# Reading a nanobody interface with a TfoX/Sxy protein, side chain by side chain

The starting design was a 121-residue nanobody (VHH) modelled against a TfoX/Sxy family DNA transformation protein from Chitinophagaceae.

Target sequence: MGHFDHRLTDARNIGPVIAQKLHEIGIHSLPALAVLTPVKAYIQLAKKSNGIPPPVSHYLYALQGALMNVHWIKLPKRLKQELLNKLEKERAGAKRNLKGKI

Starting design: QVQLQESGGGLEQPGGSLRLSCATSGVTLDKSVMGWYRQAPGKQRELVATFLIPVRTDYADFVEGRFTISRDNAKNTVYLQMNGLRPEDTAVYYCHALVLDRATLRPLDYWGQGTQVTVSS

Predicted starting complex, target first:
């Protein structure tokens, strides 16, 4: 039992399945998830899925809610939209960097 | 390079107050998990308070509303305001930072040297 950090499975919205997937991308605690951010964590989880991206509601919103100690269904609509916008910006930024000069 | 330096410890009477400061360099406070831990002789280091970015502060149960963690981004400083001090609060208090390594995306732990808080019995 880790006395110095928040364990993933103690967090709201994070059960054994989500915790295992986070472990597979090197995230083992709530503080670690906080510094990486839910959007970046979701992107890494999506890269590891076998061609089918994980559901946004079960992963992106759940991860954000865990950091806020709020059930993902109860996240404010504005926050959900902000998360989706940030996700799109991260994906669009990656495309611009690859193209370089366009 | 990340550096953390605590100050503000000392000797107090029961019921007294202290404000601990953690001066940071090489840390972006808005993007790091900051916290305070304490360790009494013969005991394990234990969490006192943490900023879990950016909307959440958590406190150990033993704090009982007596301590408040805060930060001043302009001064790169994190504070622990300690009120209602008790003899059992006697410990070395450590500043802690969890910082994302941008190259590897791995979280890295950093600790200060500690500051002694002593509350007379």
């Amino acid at each position: 039992m880790g006395h110095f950090d928040h364990r993933l499975t103690d967090a709201r919205n994070i059960g054994p399945v989500i915790a295992q997937k986070l472990h597979e991308i090197g995230i083992h605690s709530l503080p670690a998830l906080a510094v990486l951010t839910p959007v970046k964590a979701y992107i890494q989880l999506a890269k590891k899925s076998n061609g089918i991206p994980p559901p946004v509601s079960h992963y992106l919103y759940a991860l954000q809610g865990a950091l806020m100690n709020v059930h993902w269904i109860k996240l404010p609509k504005r926050l959900k939209q902000e998360l989706l916008n940030k996700l799109e910006k991260e994906r669009a930024g990656a495309k611009r960097n690859l193209k370089g000069k366009i | 390079q990340v550096q953390l330096q605590e100050s503000g410890g000392g000797l107090e009477q029961p019921g007294g107050s202290l404000r601990l400061s953690c001066a940071t360099s090489g840390v972006t406070l808005d993007k790091s998990v900051m916290g305070w831990y304490r360790q009494a002789p013969g005991k394990q280091r234990e969490l006192v308070a943490t900023f879990l970015i950016p909307v959440r502060t958590d406190y150990a149960d033993f704090v009982e509303g007596r301590f408040t963690i805060s930060r001043d981004n302009a001064k790169n400083t994190v504070y622990l305001q300690m009120n209602g001090l008790r003899p059992e609060d006697t410990a070395v208090y450590y500043c802690h930072a969890l910082v994302l390594d941008r190259a590897t995306l791995r979280p890295l732990d950093y600790w200060g040297q500690g500051t002694q808080v002593t509350v007379s019995s």

Residues are numbered sequentially along each chain, without an antibody numbering scheme. The nanobody sat on a largely hydrophobic helical stretch of the target, L30 to L36, covering it with V33 from CDR1, L52 and I53 from CDR2, and L98, L100 and P107 from CDR3. Binder R56, in CDR2, hydrogen-bonded to the backbone of target A66.

All structures and binding effects here were computed, and none is an experimental finding. Each variant was made from the best design so far, called the incumbent.

## 1. V55A and P107D

Binder V55, in CDR2, had no steady contact, whereas P107 rested on target A32 and V35. In this variant, the predicted interaction with the target was weakened, and the starting design stayed. The variant could not be placed reliably. Putting a carboxylate against nonpolar side chains was a plausible cause, although V55A may have contributed.

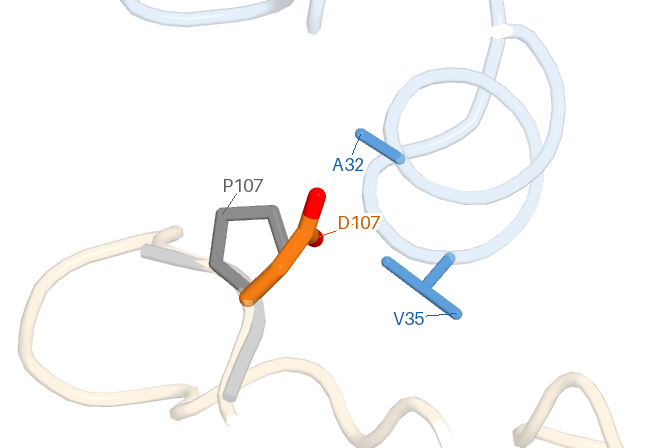
P107D beside target A32 and V35, laid onto the earlier design's pose, with the old side chain gray, the new one orange and target residues blue. Here and below, any dashes link polar atoms that lie close in one sampled model; the text counts only contacts that most of the models share.

## 2. D58L and R102D

Neither binder D58 (CDR2) nor R102 (CDR3) touched the target consistently. Set against the incumbent, this variant showed superior predicted binding, and both substitutions were carried forward.

L58 now lay against target H6, while D102 made no lasting contact. Elsewhere, binder V33 gained target A34, and binder P107 gained target I27. The added packing may have helped, as may removing a positive charge when the target is rich in lysine and arginine.

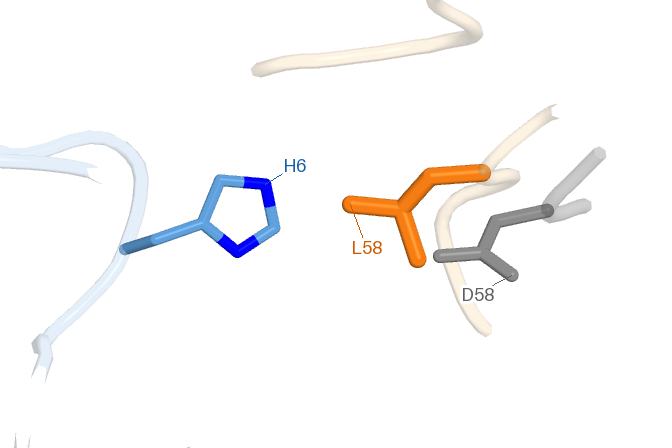
D58L with target H6.

## 3. R56T and P107D

Binder R56 hydrogen-bonded to the backbone of target L67 and leaned on N69, while binder P107 met target I27, A32 and V35. The pair likely disfavored complex formation strongly and was dropped. No dependable binding arrangement emerged. Threonine was probably too short to keep the hydrogen bond, and aspartate again replaced a nonpolar contact, but their effects could not be separated.

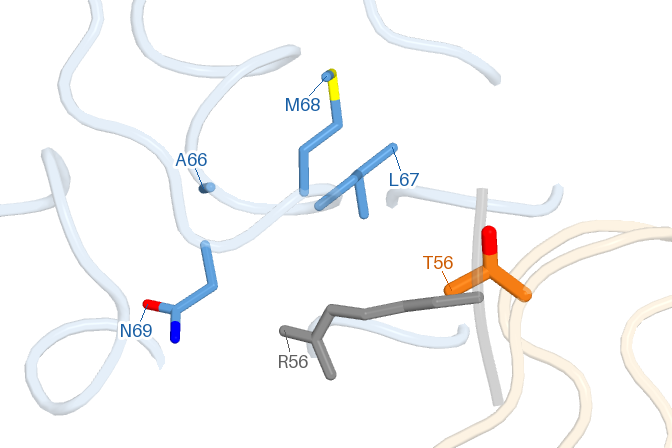
R56T laid onto the earlier design's pose, with target A66, L67, M68 and N69.

## 4. I53L and L58S

Binder I53 grazed target A34, and binder L58 touched target H6. Compared with the incumbent, this variant was predicted to be a weaker binder and was not kept. L53 settled against target A34, but binder V33 lost its contact with that residue, and S58 had no steady partner. Those losses probably outweighed the gain.

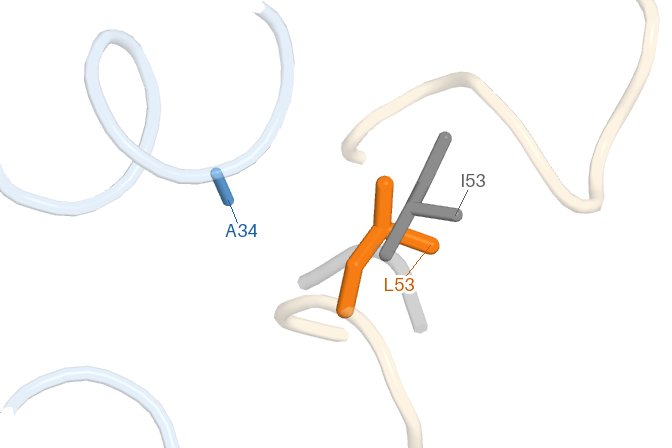
I53L with target A34.

## 5. V33I and L100F

Binder V33 nestled among target P31, A34 and V35, and binder L100 met target L36. The expectation was that this pair weakened binding greatly, so the incumbent remained. The modelled complex was too uncertain to read contacts from. Both substitutions added bulk while staying hydrophobic, suggesting that at least one site had little spare room.

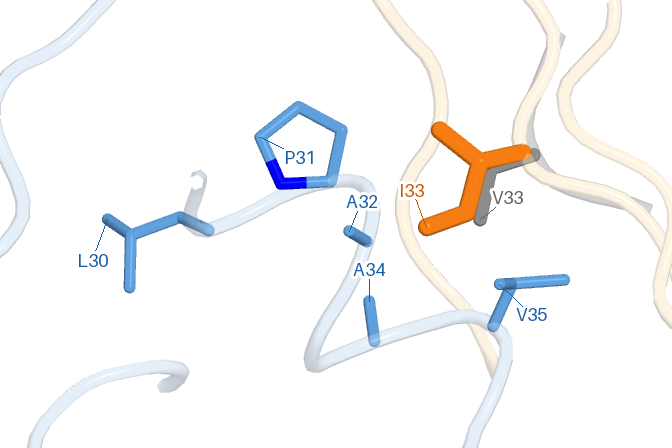
V33I laid onto the earlier design's pose, with target L30, P31, A32, A34 and V35.

## 6. S32N and L98R

Binder S32, in CDR1, had no regular partner, while L98 covered target P31 and V35. With these substitutions, the computed interaction was greatly weakened, and neither was retained. The nanobody found no convincing position. Burying arginine against a nonpolar surface could be costly, but this variant could not distinguish that from an effect of S32N.

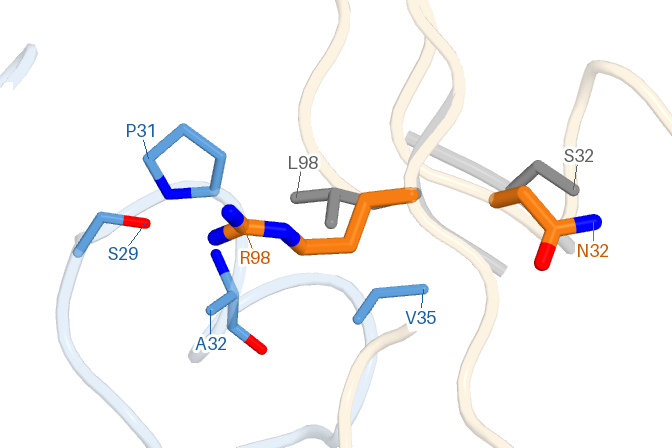
L98R and S32N laid onto the earlier design's pose, with target S29, P31, A32 and V35.

## 7. L52I and P107G

Binder L52 contacted target L30, P31 and A34, and binder P107 contacted target I27, A32 and V35. Predicted binding was far inferior to that of the incumbent, which stayed. No trustworthy placement was obtained. Isoleucine branches closer to the backbone and may have fitted poorly, while glycine removed the proline ring and may have loosened CDR3.

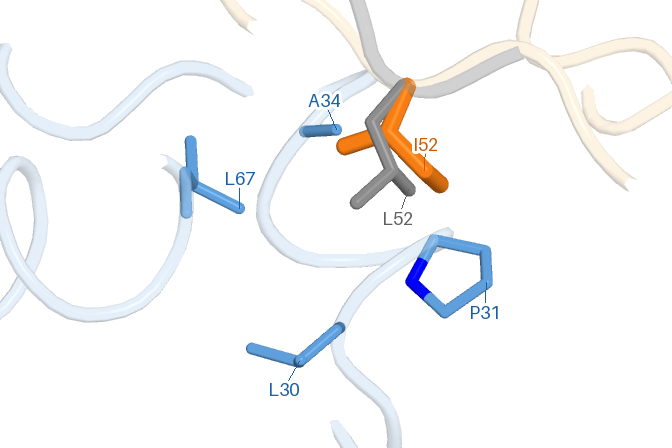
L52I laid onto the earlier design's pose, with target L30, P31, A34 and L67.

## 8. L52H

Histidine alone replaced binder L52, which lay against target L30, P31 and A34. L52H likely disfavored complex formation by a wide margin and was discarded. Its contacts could not be assigned with confidence. A flat, polar ring presumably made a poor substitute for leucine on this aliphatic surface.

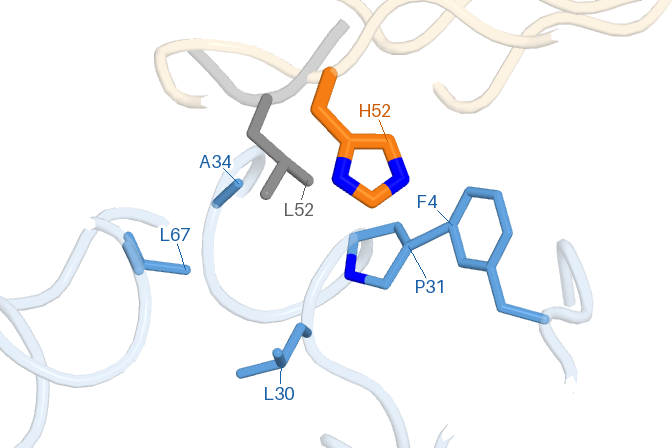
L52H with target F4, L30, P31, A34 and L67.

## 9. L52D

The same binder leucine, facing target L30, P31 and A34, became aspartate. The variant was modelled as a much weaker binder than the incumbent and was set aside. Its position on the target was unresolved. Aspartate branches like leucine, but its charge would likely have been stripped of water with no compensating partner.

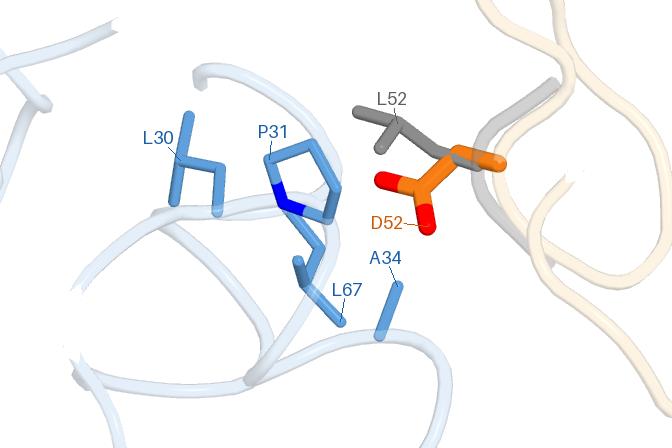
L52D laid onto the earlier design's pose, with target L30, P31, A34 and L67.

## 10. V33L and L98S

Binder V33 and L98 shared target P31 and V35, with V33 also reaching target A34. The prediction was that this pair weakened binding severely, leaving the incumbent in place. No well-defined complex resulted. Leucine may have crowded position 33, serine may have left hydrophobic surface uncovered, or both.

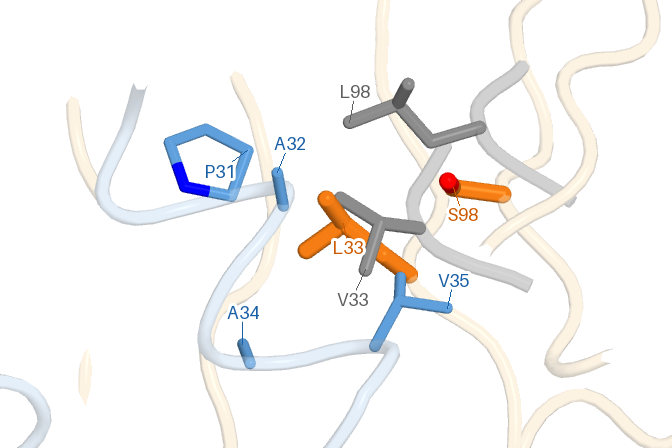
V33L and L98S with target P31, A32, A34 and V35.

## 11. S32N

Binder S32, which lacked a steady target contact, was now changed on its own. In the S32N variant, the predicted interaction was sharply weakened, and the substitution was dropped.

The variant had no reliable placement, and contacts did not explain the loss. Serine may have supported the shape of CDR1 beside binder V33. Since S32N was enough alone, the result of variant 6 could not be pinned on L98R.

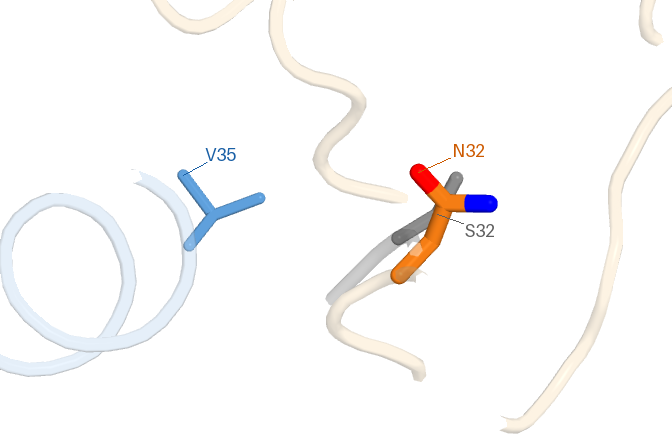
S32N with target V35.

## 12. L100I and L105R

In the binder's CDR3, L100 rested on target L36, and L105 brushed target L36 and Q44. Set against the incumbent, the variant had far inferior computed binding and was not adopted. How it would sit remained unclear. Altered branching may have spoiled the fit at position 100, or arginine may have been repelled by nearby target K40.

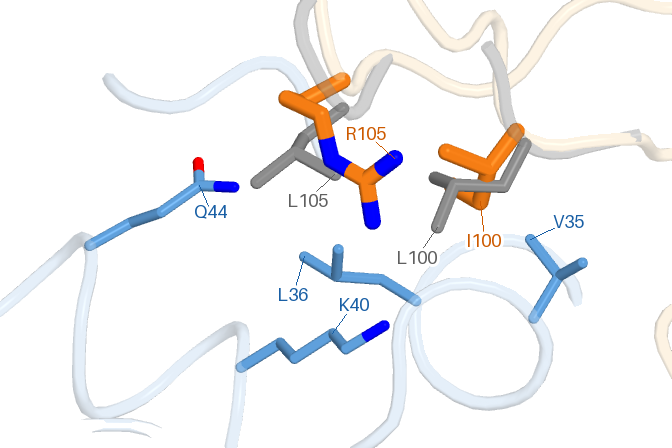
L100I and L105R with target V35, L36, K40 and Q44.

## 13. K31D

Binder K31, in CDR1, only skimmed target V35. K31D likely favored complex formation, and this variant became the incumbent. D31 made the same glancing contact, so packing at this residue did not account for the gain. Reversing the charge may have improved long-range attraction to the positively charged target.

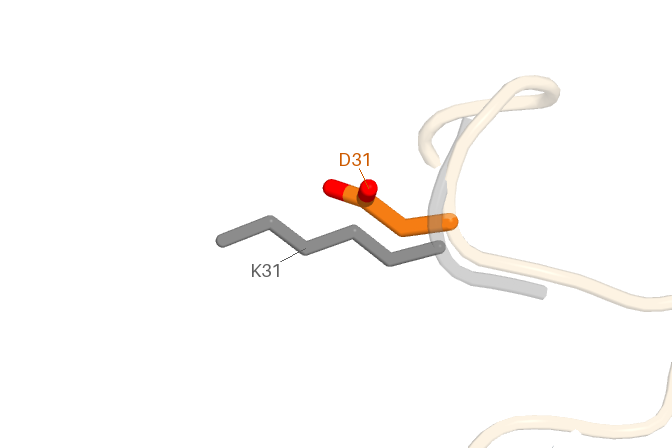
K31D, with no target residue close enough to be drawn.

## 14. D31E and L100Y

Binder D31 lightly touched target V35, while binder L100 now lay against target L36 and K40. This variant was predicted to be a far weaker binder than the incumbent and was rejected.

E31 kept the light contact. Y100 met target V35 and L36 and hydrogen-bonded to target Q44, and binder L98 gained target A32. However, neither binder Y100 nor L105 now rested on target K40. The larger ring may have shifted CDR3 at a cost the new hydrogen bond could not repay, though D31E was not excluded.

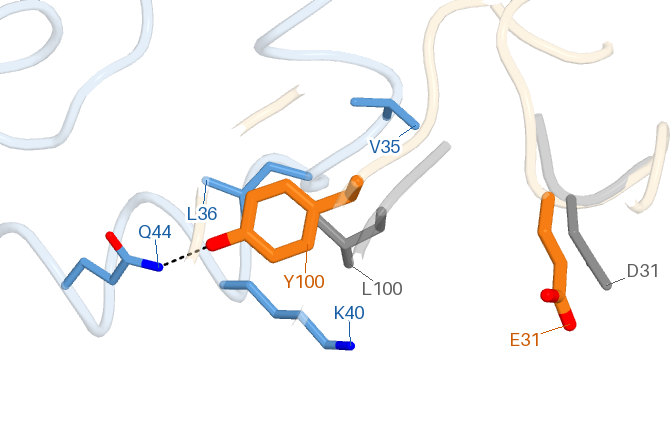
L100Y and D31E with target V35, L36, K40 and Q44.

## 15. L52T

Binder L52 by now reached target L67 as well as L30, P31 and A34. L52T was expected to weaken binding greatly, and leucine was retained. No credible bound arrangement was found. As with histidine and aspartate, a more polar side chain of different reach probably could not fill this hydrophobic site.

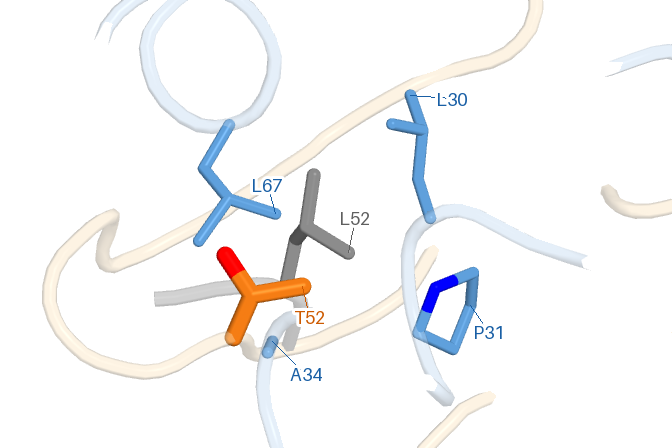
L52T laid onto the earlier design's pose, with target L30, P31, A34 and L67.

## 16. T28D and L98Y

Binder T28, in CDR1, made no persistent contact, and L98 sat on target P31 and V35. In this variant, the modelled interaction was strengthened, and both substitutions were carried forward.

Y98 kept those partners and added target A32, while D28 still had no steady partner. The aromatic ring may have covered more of the helix, and the added negative charge may have suited the basic target. Neither could be credited alone.

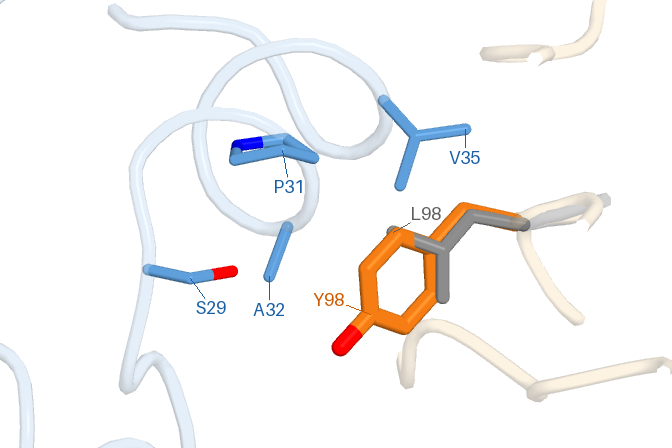
L98Y with target S29, P31, A32 and V35.

## 17. I53T

In the incumbent, binder I53 contacted target L67 and M68. The variant's predicted binding was inferior, so isoleucine stayed. T53 held on to target L67, but both it and binder R56 lost target M68. The smaller, more polar side chain probably covered this hydrophobic patch less well.

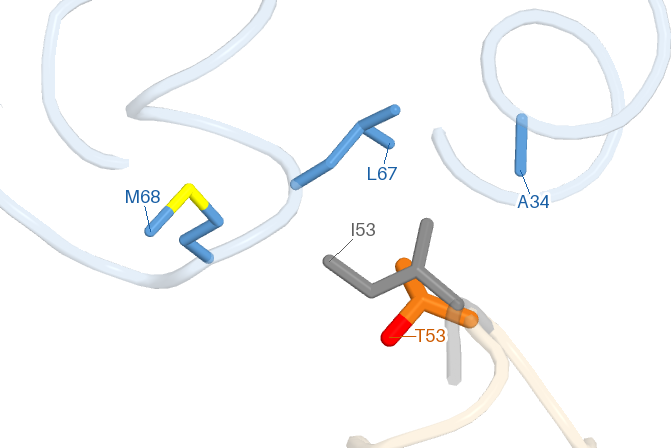
I53T with target A34, L67 and M68.

## The best design and what the target wants

The best design was variant 16, which carried T28D, K31D, D58L, L98Y and R102D. Its predicted binding was far better than that of the start, although the modelled interface was only moderately confident.

Final design: QVQLQESGGGLEQPGGSLRLSCATSGVDLDDSVMGWYRQAPGKQRELVATFLIPVRTLYADFVEGRFTISRDNAKNTVYLQMNGLRPEDTAVYYCHAYVLDDATLRPLDYWGQGTQVTVSS

The binder's framework also took part, with Q44 on target F4, L47 on target H6, and E46 against the like-charged target D5. Binder L58 was no longer among the steady contacts.

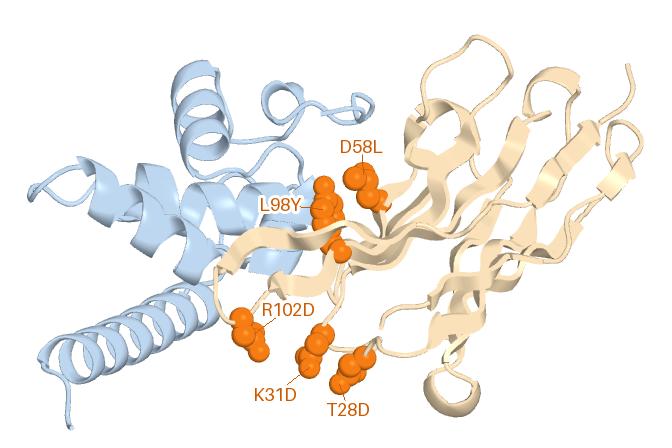
The whole final complex, with the target pale blue, the binder pale orange and side chains that differ from the start as orange spheres.

The predictions favor a closely fitted hydrophobic surface over target L30 to L36. Leucine at binder position 52 has the clearest support, since histidine, aspartate and threonine each brought a large predicted loss alone. Isoleucine at 53 suits target L67 and M68 better than threonine does.

Evidence elsewhere on the interface came from paired substitutions and is less certain. On the binder, it favors a compact valine at 33, tyrosine at 98, leucines at 100 and 105, and proline at 107, with arginine at 56 reaching the backbone of target A66 and L67. At the periphery, the predictions favor aspartate at binder position 31, and possibly at 28 and 102.

They argue against putting charged or small polar residues on the hydrophobic contacts, and against assuming that added bulk or different branching will fit. They also favor serine over asparagine at binder position 32, where a residue with no steady target contact still mattered.